Binding a mixed surface on Cas2

How does a small protein hold on to a surface where charged, polar and aromatic groups lie side by side? Covering a ring or a methionine can pay well, but covering a carboxylate or a backbone amide strips away water, and the binder has to offer something in return. That is the problem posed by our site on the CRISPR-associated protein Cas2 from Halomonadaceae.

Here is the target sequence: MAIFAVAYDLTLPQEYNAFYECLESYPHIHVMDSLWLVQTDCESGDLRDHLLTHIHKGDALFVSRMNQDWAGAGTQCGDWLKATERQWHRAAQASIAK

And here is our starting design, a helical minibinder of 69 residues: GIVELRRQADELNREALAATGPDPAIVRRLAELERIVAEVFEHADRKARQKLRRIRSDLRFIREYLAAQ

Folding the sequences together gives this model.
């Protein structure tokens, strides 16, 4: 299981309900208007391809696997990461400890 | 409004994380806030729904956090 940051730019004046429902089908947190974190065991390309089926060719989508070197302010993503990611945080934290 | 709902969700998150177990008052507050957000979402325009989705996501996290206690 890994955590992915998913960012997008949706350009059409429509609801995009299927896209949002797809994101919501994963363990997730909606961090900023166009930024989500999701948890899955697939690769970033597989996640991107799944999400692409719900947006238009002119839209933009970016998916990146997170590591332990993240920082945030004004969001609840840190609380979510600690609660959801305890096992991968602990393993990576041991290797990152100075 | 939406600003007040954002504030209440943030406050509830802090209270839930600080609690030493599922507090019935927090659970009741969460349920009320979930209901209000759902009602406002039903009648919101697209821009307002964008902000409400973030609030709804945070409330879902609080719900999952409390259930795991």
């Amino acid at each position: 299981m890994a955590i992915f940051a998913v960012a997008y730019d949706l350009t059409l004046p429509q609801e995009y309900n299927a896209f949002y429902e797809c994101l919501e089908s994963y363990p997730h947190i909606h961090v900023m208007d166009s930024l989500w974190l999701v948890q899955t065991d697939c690769e970033s390309g597989d996640l991107r391809d799944h999400l692409l089926t719900h947006i238009h060719k002119g839209d933009a989508l970016f998916v990146s696997r997170m590591n332990q070197d993240w920082a945030g302010a004004g969001t609840q993503c840190g609380d979510w990461l600690k609660a959801t990611e305890r096992q991968w945080h602990r393993a990576a934290q041991a290797s990152i400890a100075k | 409004g939406i600003v007040e709902l954002r504030r209440q969700a943030d406050e509830l998150n802090r209270e839930a994380l600080a609690a030493t177990g599922p507090d019935p008052a927090i659970v009741r507050r969460l349920a009320e806030l979930e209901r209000i957000v759902a009602e406002v979402f039903e009648h919101a325009d697209r821009k307002a729904r964008q902000k409400l989705r973030r609030i709804r996501s945070d409330l879902r996290f609080i719900r999952e956090y409390l259930a795991a206690q």

All the structures and binding effects are computed, not measured, and may be mistaken. A script picks the edits, and each mutant is made from the running best and compared with it.

1. We begin in the binder's first helix with N13L. Asn13 rests against the target's Gln76 and hydrogen-bonds to its Asp79. There is reason to expect that N13L makes binding to the target stronger. Leucine keeps the Gln76 contact and gives up the hydrogen bond, while the binder's Arg53 gains a hydrogen bond to target Asn17 and its Phe61 meets target Ile29. Perhaps the old bond was worth little in competition with water. We carry N13L forward.

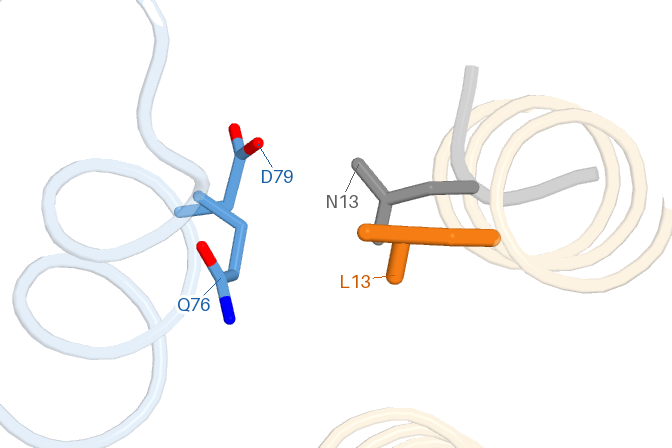
N13L beside target Gln76 and Asp79, with the old side chain in gray, the new one in orange and target residues in blue. These views use one predicted model apiece and draw its polar contacts as dashes; the description keeps to bonds found in a majority of the models.

2. Now take L13A/R60K. Leu13 lies against target Gln76, and Arg60, in the third helix, leans on target His28 and hydrogen-bonds to the backbone of Glu24. It would seem that L13A/R60K leaves predicted affinity lower. Alanine hardly reaches Gln76, and lysine keeps His28 but loses the backbone bond. Elsewhere, contacts with target Asn17 and Ala83 go, although binder Lys51 gains a salt bridge to target Asp33. Either edit could be responsible, and we keep neither.

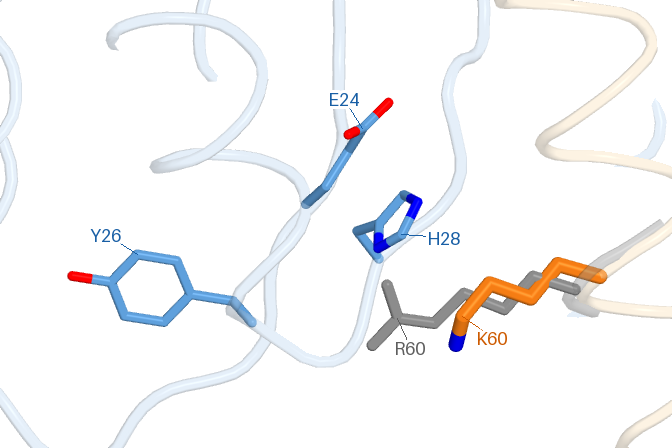
The R60K edit, with target Glu24, Tyr26 and His28.

3. In R60S/Y65R, the same Arg60 changes along with Tyr65, which only brushes target Ala83. For this mutant, predicted target binding is enhanced. Ser60 just grazes His28, and Arg65 grazes target Ala83 and Glu85. The binder's Glu64, meanwhile, forms a salt bridge with target Arg86 and settles against Glu85, despite their like charges. That new bridge may explain the gain, and the contacts of Arg60 appear dispensable here. Both edits join the running best.

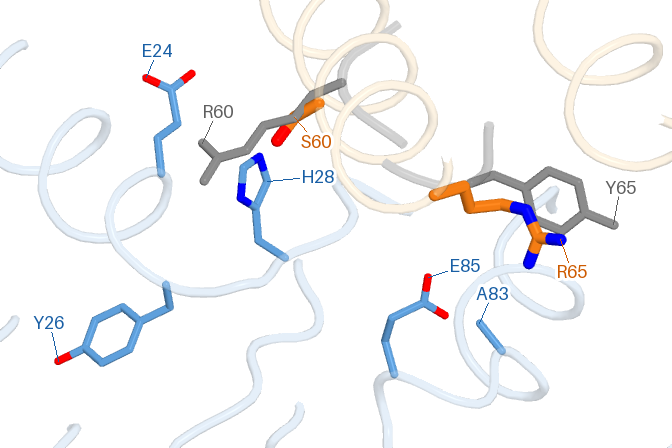
R60S/Y65R, with target Glu24, His28, Ala83 and Glu85.

4. S60A/F61V alters Ser60, with its faint touch on target His28, and Phe61, whose ring lies against target Asp79, Trp80 and Ala83. In the prediction, S60A/F61V in the binder greatly weakens binding. Alanine touches His28 as lightly as serine does, while valine contacts target Ile29 and Trp80 but loses Asp79 and Ala83. The missing ring is the likelier cause, since valine cannot span as much surface, though the edits are not tested apart. The running best stands.

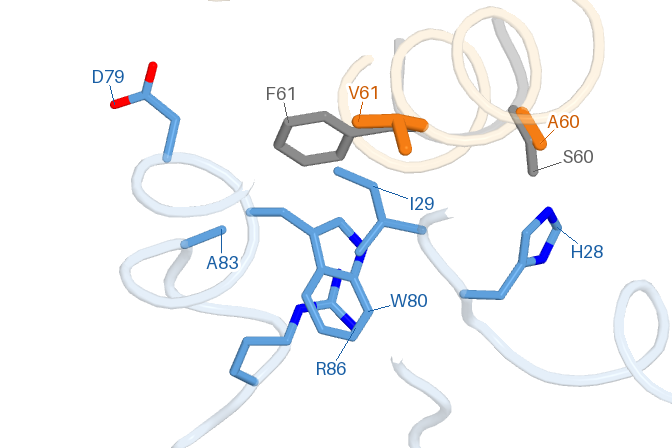
S60A/F61V, with target His28, Ile29, Asp79, Trp80 and Ala83.

5. Consider R54K/D58I. Arg54 lies along target His30 and Met32, hydrogen-bonds to the Val31 backbone and pairs with Asp33, while Asp58 scarcely meets target Ile29. Honestly, the R54K/D58I mutant looks like an improvement in predicted binding. Lysine loses the backbone bond but keeps the packing and the salt bridge. Ile58 only skims Ile29 and Gln76, and the binder's Ser57 now rests on Ile29. Removing a carboxylate from beside a nonpolar residue may help, but we cannot divide the credit. Both edits go forward.

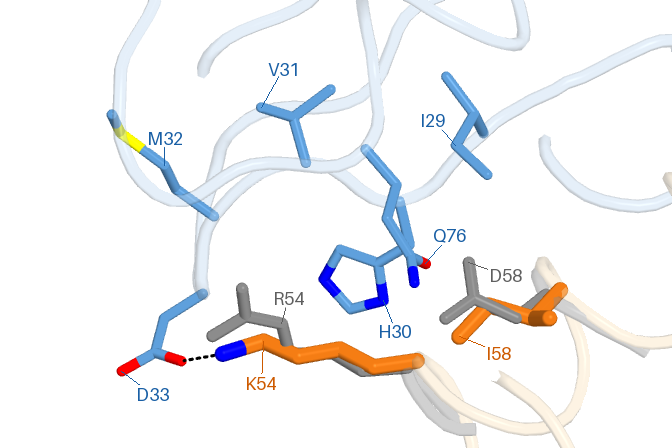
R54K/D58I, with target Ile29 through Asp33 and Gln76.

6. R53I/R56K replaces two arginines: Arg53, which lies against target Tyr20, and Arg56, which makes a salt bridge with target Glu24. There is reason to expect that R53I/R56K makes binding much weaker. No reliable bound arrangement emerges, so we have no new contacts to read. Arginine's flat, charged tip suits both aromatic rings and carboxylates, and either loss could matter. Both arginines stay.

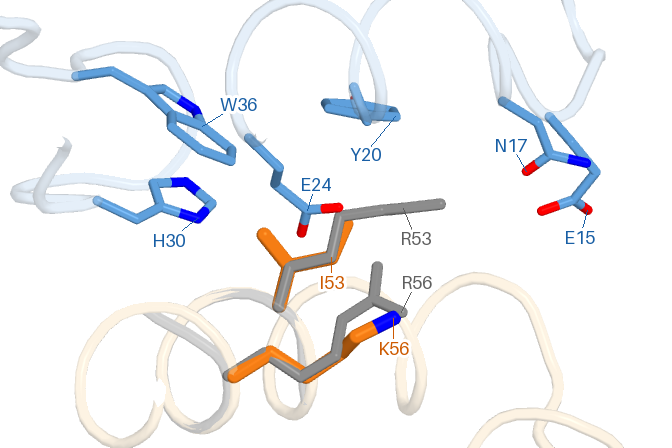
R53I/R56K laid onto the earlier design's pose, with target Asn17, Tyr20, Glu24 and Trp36.

7. R53L changes only the residue facing target Tyr20. It would seem that R53L leaves predicted affinity far lower. Again the binder cannot be placed with confidence, and this time a single edit is enough. Neither leucine nor isoleucine can present a positive charge to the tyrosine ring, which suggests that hydrocarbon bulk alone is insufficient here. We keep Arg53.

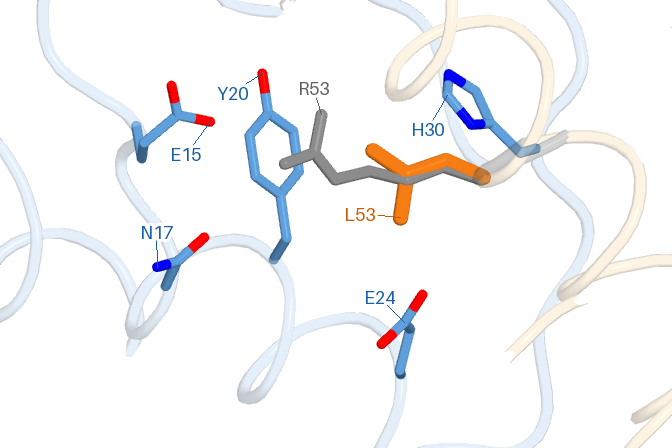
R53L laid onto the earlier design's pose, with target Glu15, Asn17, Tyr20 and Glu24.

8. With S57N we turn to a serine that nestles against target Ile29 and His30 and hydrogen-bonds to the His30 backbone. For this mutant, computed target binding is sharply diminished, and there is no trustworthy model of the complex. Asparagine can also make hydrogen bonds, but it is larger, and so close to the target's strand it probably lacks the room or the geometry. Ser57 stays.

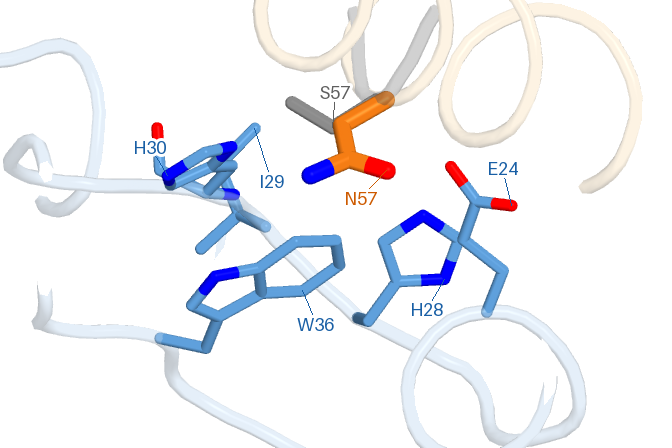
S57N laid onto the earlier design's pose, with target His28, Ile29 and His30.

9. I58Y/S60H puts rings at two positions of light contact, Ile58 near target Ile29 and Gln76, and Ser60 near target His28. As modelled, I58Y/S60H in the binder greatly weakens binding. Yet both rings make fuller contact with those same neighbors, and binder Arg46 gains a hydrogen bond to the backbone of target Pro13. The contacts do not explain this result. We set the pair aside.

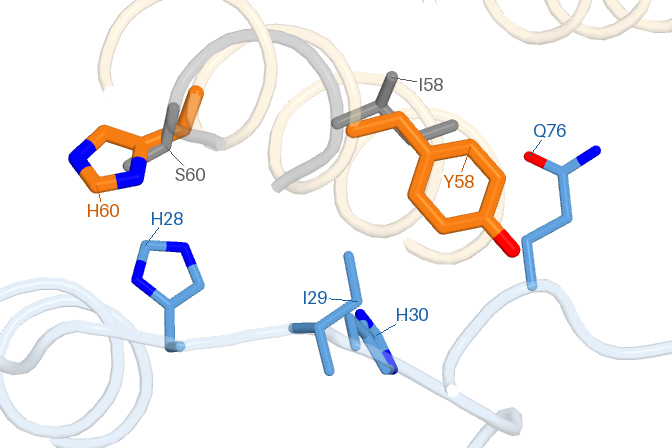
I58Y/S60H, with target His28, Ile29, His30 and Gln76.

10. S57M returns to the serine that sits on target Ile29 and bonds to the His30 backbone. Honestly, the S57M mutant looks like a long step backward in predicted binding. Its placement on the target is uncertain. Methionine has no hydroxyl and needs more space, and since polar asparagine also fares badly, a tight fit around serine is a reasonable inference. The running best is unchanged.

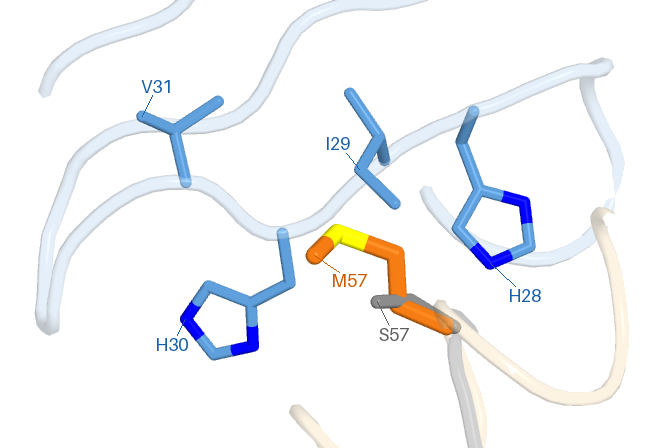
S57M laid onto the earlier design's pose, with target His28 through Val31.

11. Q50E/R56E introduces two glutamates. Gln50 hydrogen-bonds to the backbone of target Asp33, and Arg56 pairs with target Glu24. There is reason to expect that Q50E/R56E makes binding far weaker. The calculation settles on no dependable complex. Each edit would bring a negative charge toward an acidic target residue, so repulsion is plausible at either position or both. Neither edit is kept.

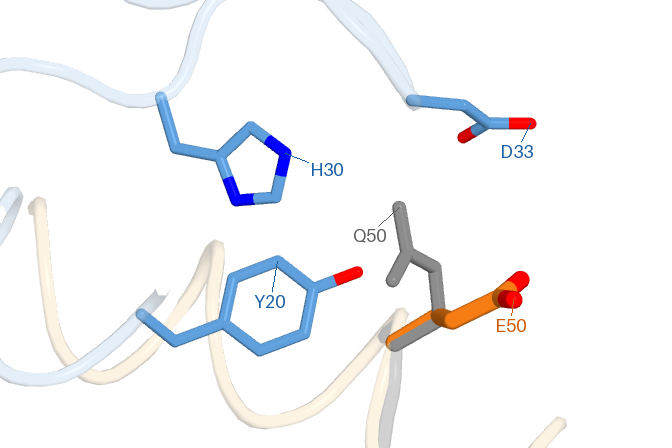
The Q50E edit laid onto the earlier design's pose, with target Tyr20, His30 and Asp33.

12. I58R/F61Y changes Ile58, which skims target Ile29 and Gln76, and Phe61, which covers target Asp79, Trp80 and Ala83. It would seem that I58R/F61Y leaves modelled affinity much lower. Arg58 lies against Ile29 and hydrogen-bonds to the target's His30 backbone. Tyr61 keeps Asp79 and Trp80 and bonds to the Asp79 backbone, but loses Ala83. The new bonds may not repay the cost of taking a charge and a hydroxyl out of water, though we cannot single out either edit. We retain Ile58 and Phe61.

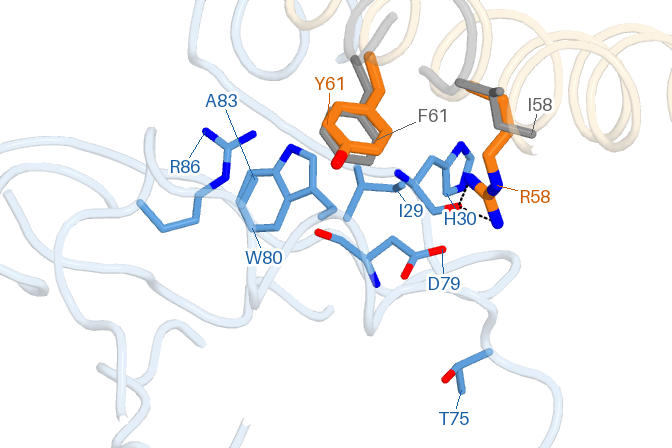
I58R/F61Y, with target Ile29, His30, Asp79, Trp80 and Ala83.

13. In K54Q/R56H, we change Lys54, which runs along target His30 and Met32 to pair with Asp33, and Arg56, the partner of target Glu24. For this mutant, predicted target binding is greatly diminished. Gln54 keeps His30 and hydrogen-bonds to Asp33 but leaves Met32, and His56 hardly reaches Glu24. Both salt bridges are gone, which probably accounts for much of the loss. The running best holds.

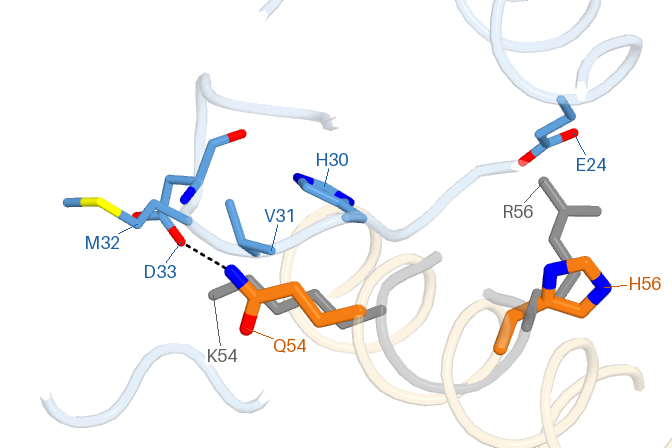
K54Q/R56H, with target Glu24, His30, Met32 and Asp33.

14. K54H changes that lysine alone, at its place beside target His30, Met32 and Asp33. By computation, K54H in the binder weakens binding to the target. Histidine still lies against His30 and Met32 and adds a hydrogen bond to the His30 backbone, but it loses Asp33. Arginine and lysine both make that salt bridge, whereas glutamine and the mostly neutral histidine do not, so a positive charge with some reach seems to be what counts. Lys54 stays.

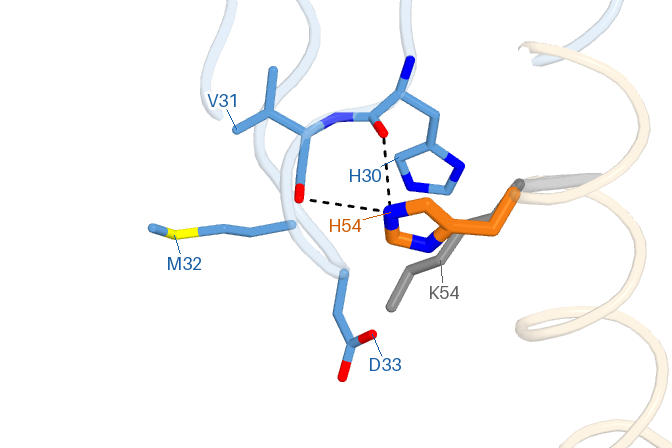
K54H, with target His30, Val31, Met32 and Asp33.

15. E64D keeps the charge of Glu64 and removes one methylene. The glutamate sits against the like-charged target Glu85 and forms a salt bridge with target Arg86. Honestly, the E64D mutant looks like a step backward in predicted binding. Aspartate makes only glancing contact with target Pro27 and Glu85, and the bridge disappears, presumably because the shorter chain cannot reach. We keep Glu64.

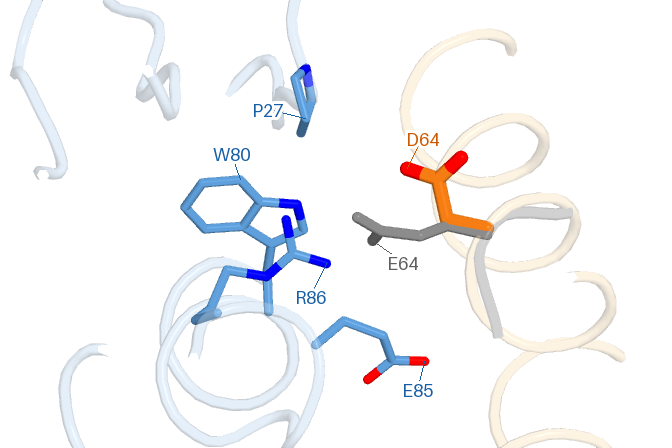
E64D, with target Pro27, Trp80, Glu85 and Arg86.

16. Q50T replaces the glutamine that hydrogen-bonds to the backbone of target Asp33. There is reason to expect that Q50T makes binding to the target stronger. Threonine rests against Asp33 without that bond. A short, neutral side chain may lose less freedom on binding while avoiding the repulsion that glutamate risks, but the contacts alone do not account for the gain. We carry Q50T forward.

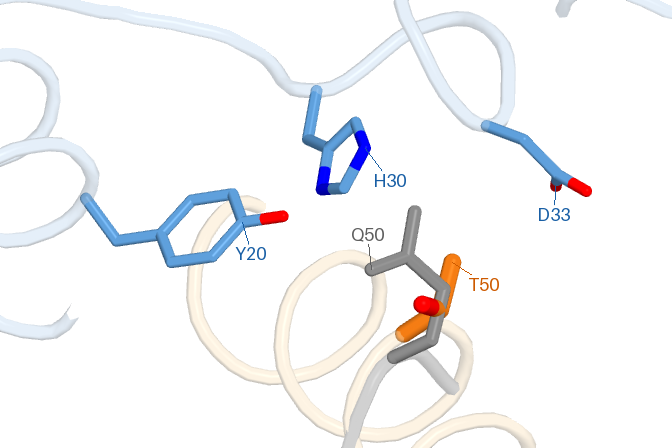
Q50T, with target Tyr20, His30 and Asp33.

That mutant is our best overall. It carries N13L/Q50T/R54K/D58I/R60S/Y65R and is predicted to bind far better than the starting design, with a confidently modelled interface.

Here is its sequence: GIVELRRQADELLREALAATGPDPAIVRRLAELERIVAEVFEHADRKARTKLRKIRSILSFIRERLAAQ

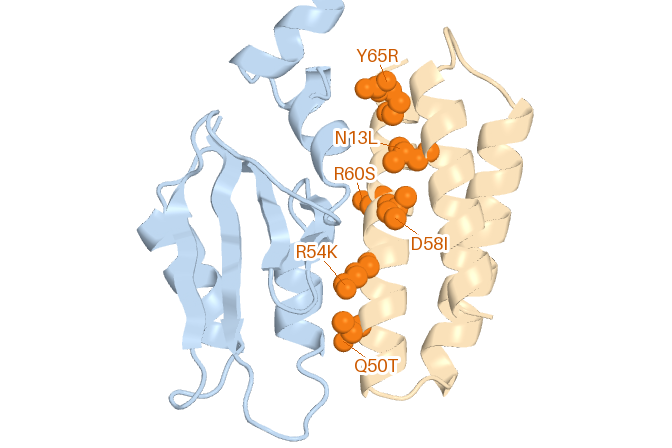
The whole final complex, with the target in pale blue, the binder in pale orange and the side chains that differ from the start as orange spheres.

So what does this target want from a binder? In the final model, the first helix contributes Arg6, hydrogen-bonded to target Gln76, and Leu17, against target Asp79, but the third helix carries most of the interface. There, single edits give the clearest evidence. The predictions favor arginine at binder position 53 against target Tyr20, and a small serine at 57 bonded to the target's His30 backbone. They also favor a long, positive side chain at 54 and a compact, neutral threonine at 50, both meeting target Asp33, and a glutamate at 64 that can reach target Arg86.

Paired edits suggest, less firmly, phenylalanine at 61 over target Asp79, Trp80 and Ala83, arginine at 56 for target Glu24, and a moderately sized nonpolar residue at 58. The binder's Arg49 and Arg65 add salt bridges to target Glu15 and Glu85, though neither is tested alone.

The predictions argue against enlarging Ser57, making position 53 aliphatic, and removing or reversing the positive charges that face the target's acids. They also caution against adding contacts for their own sake, since several mutants gain packing or hydrogen bonds and are still expected to bind less well.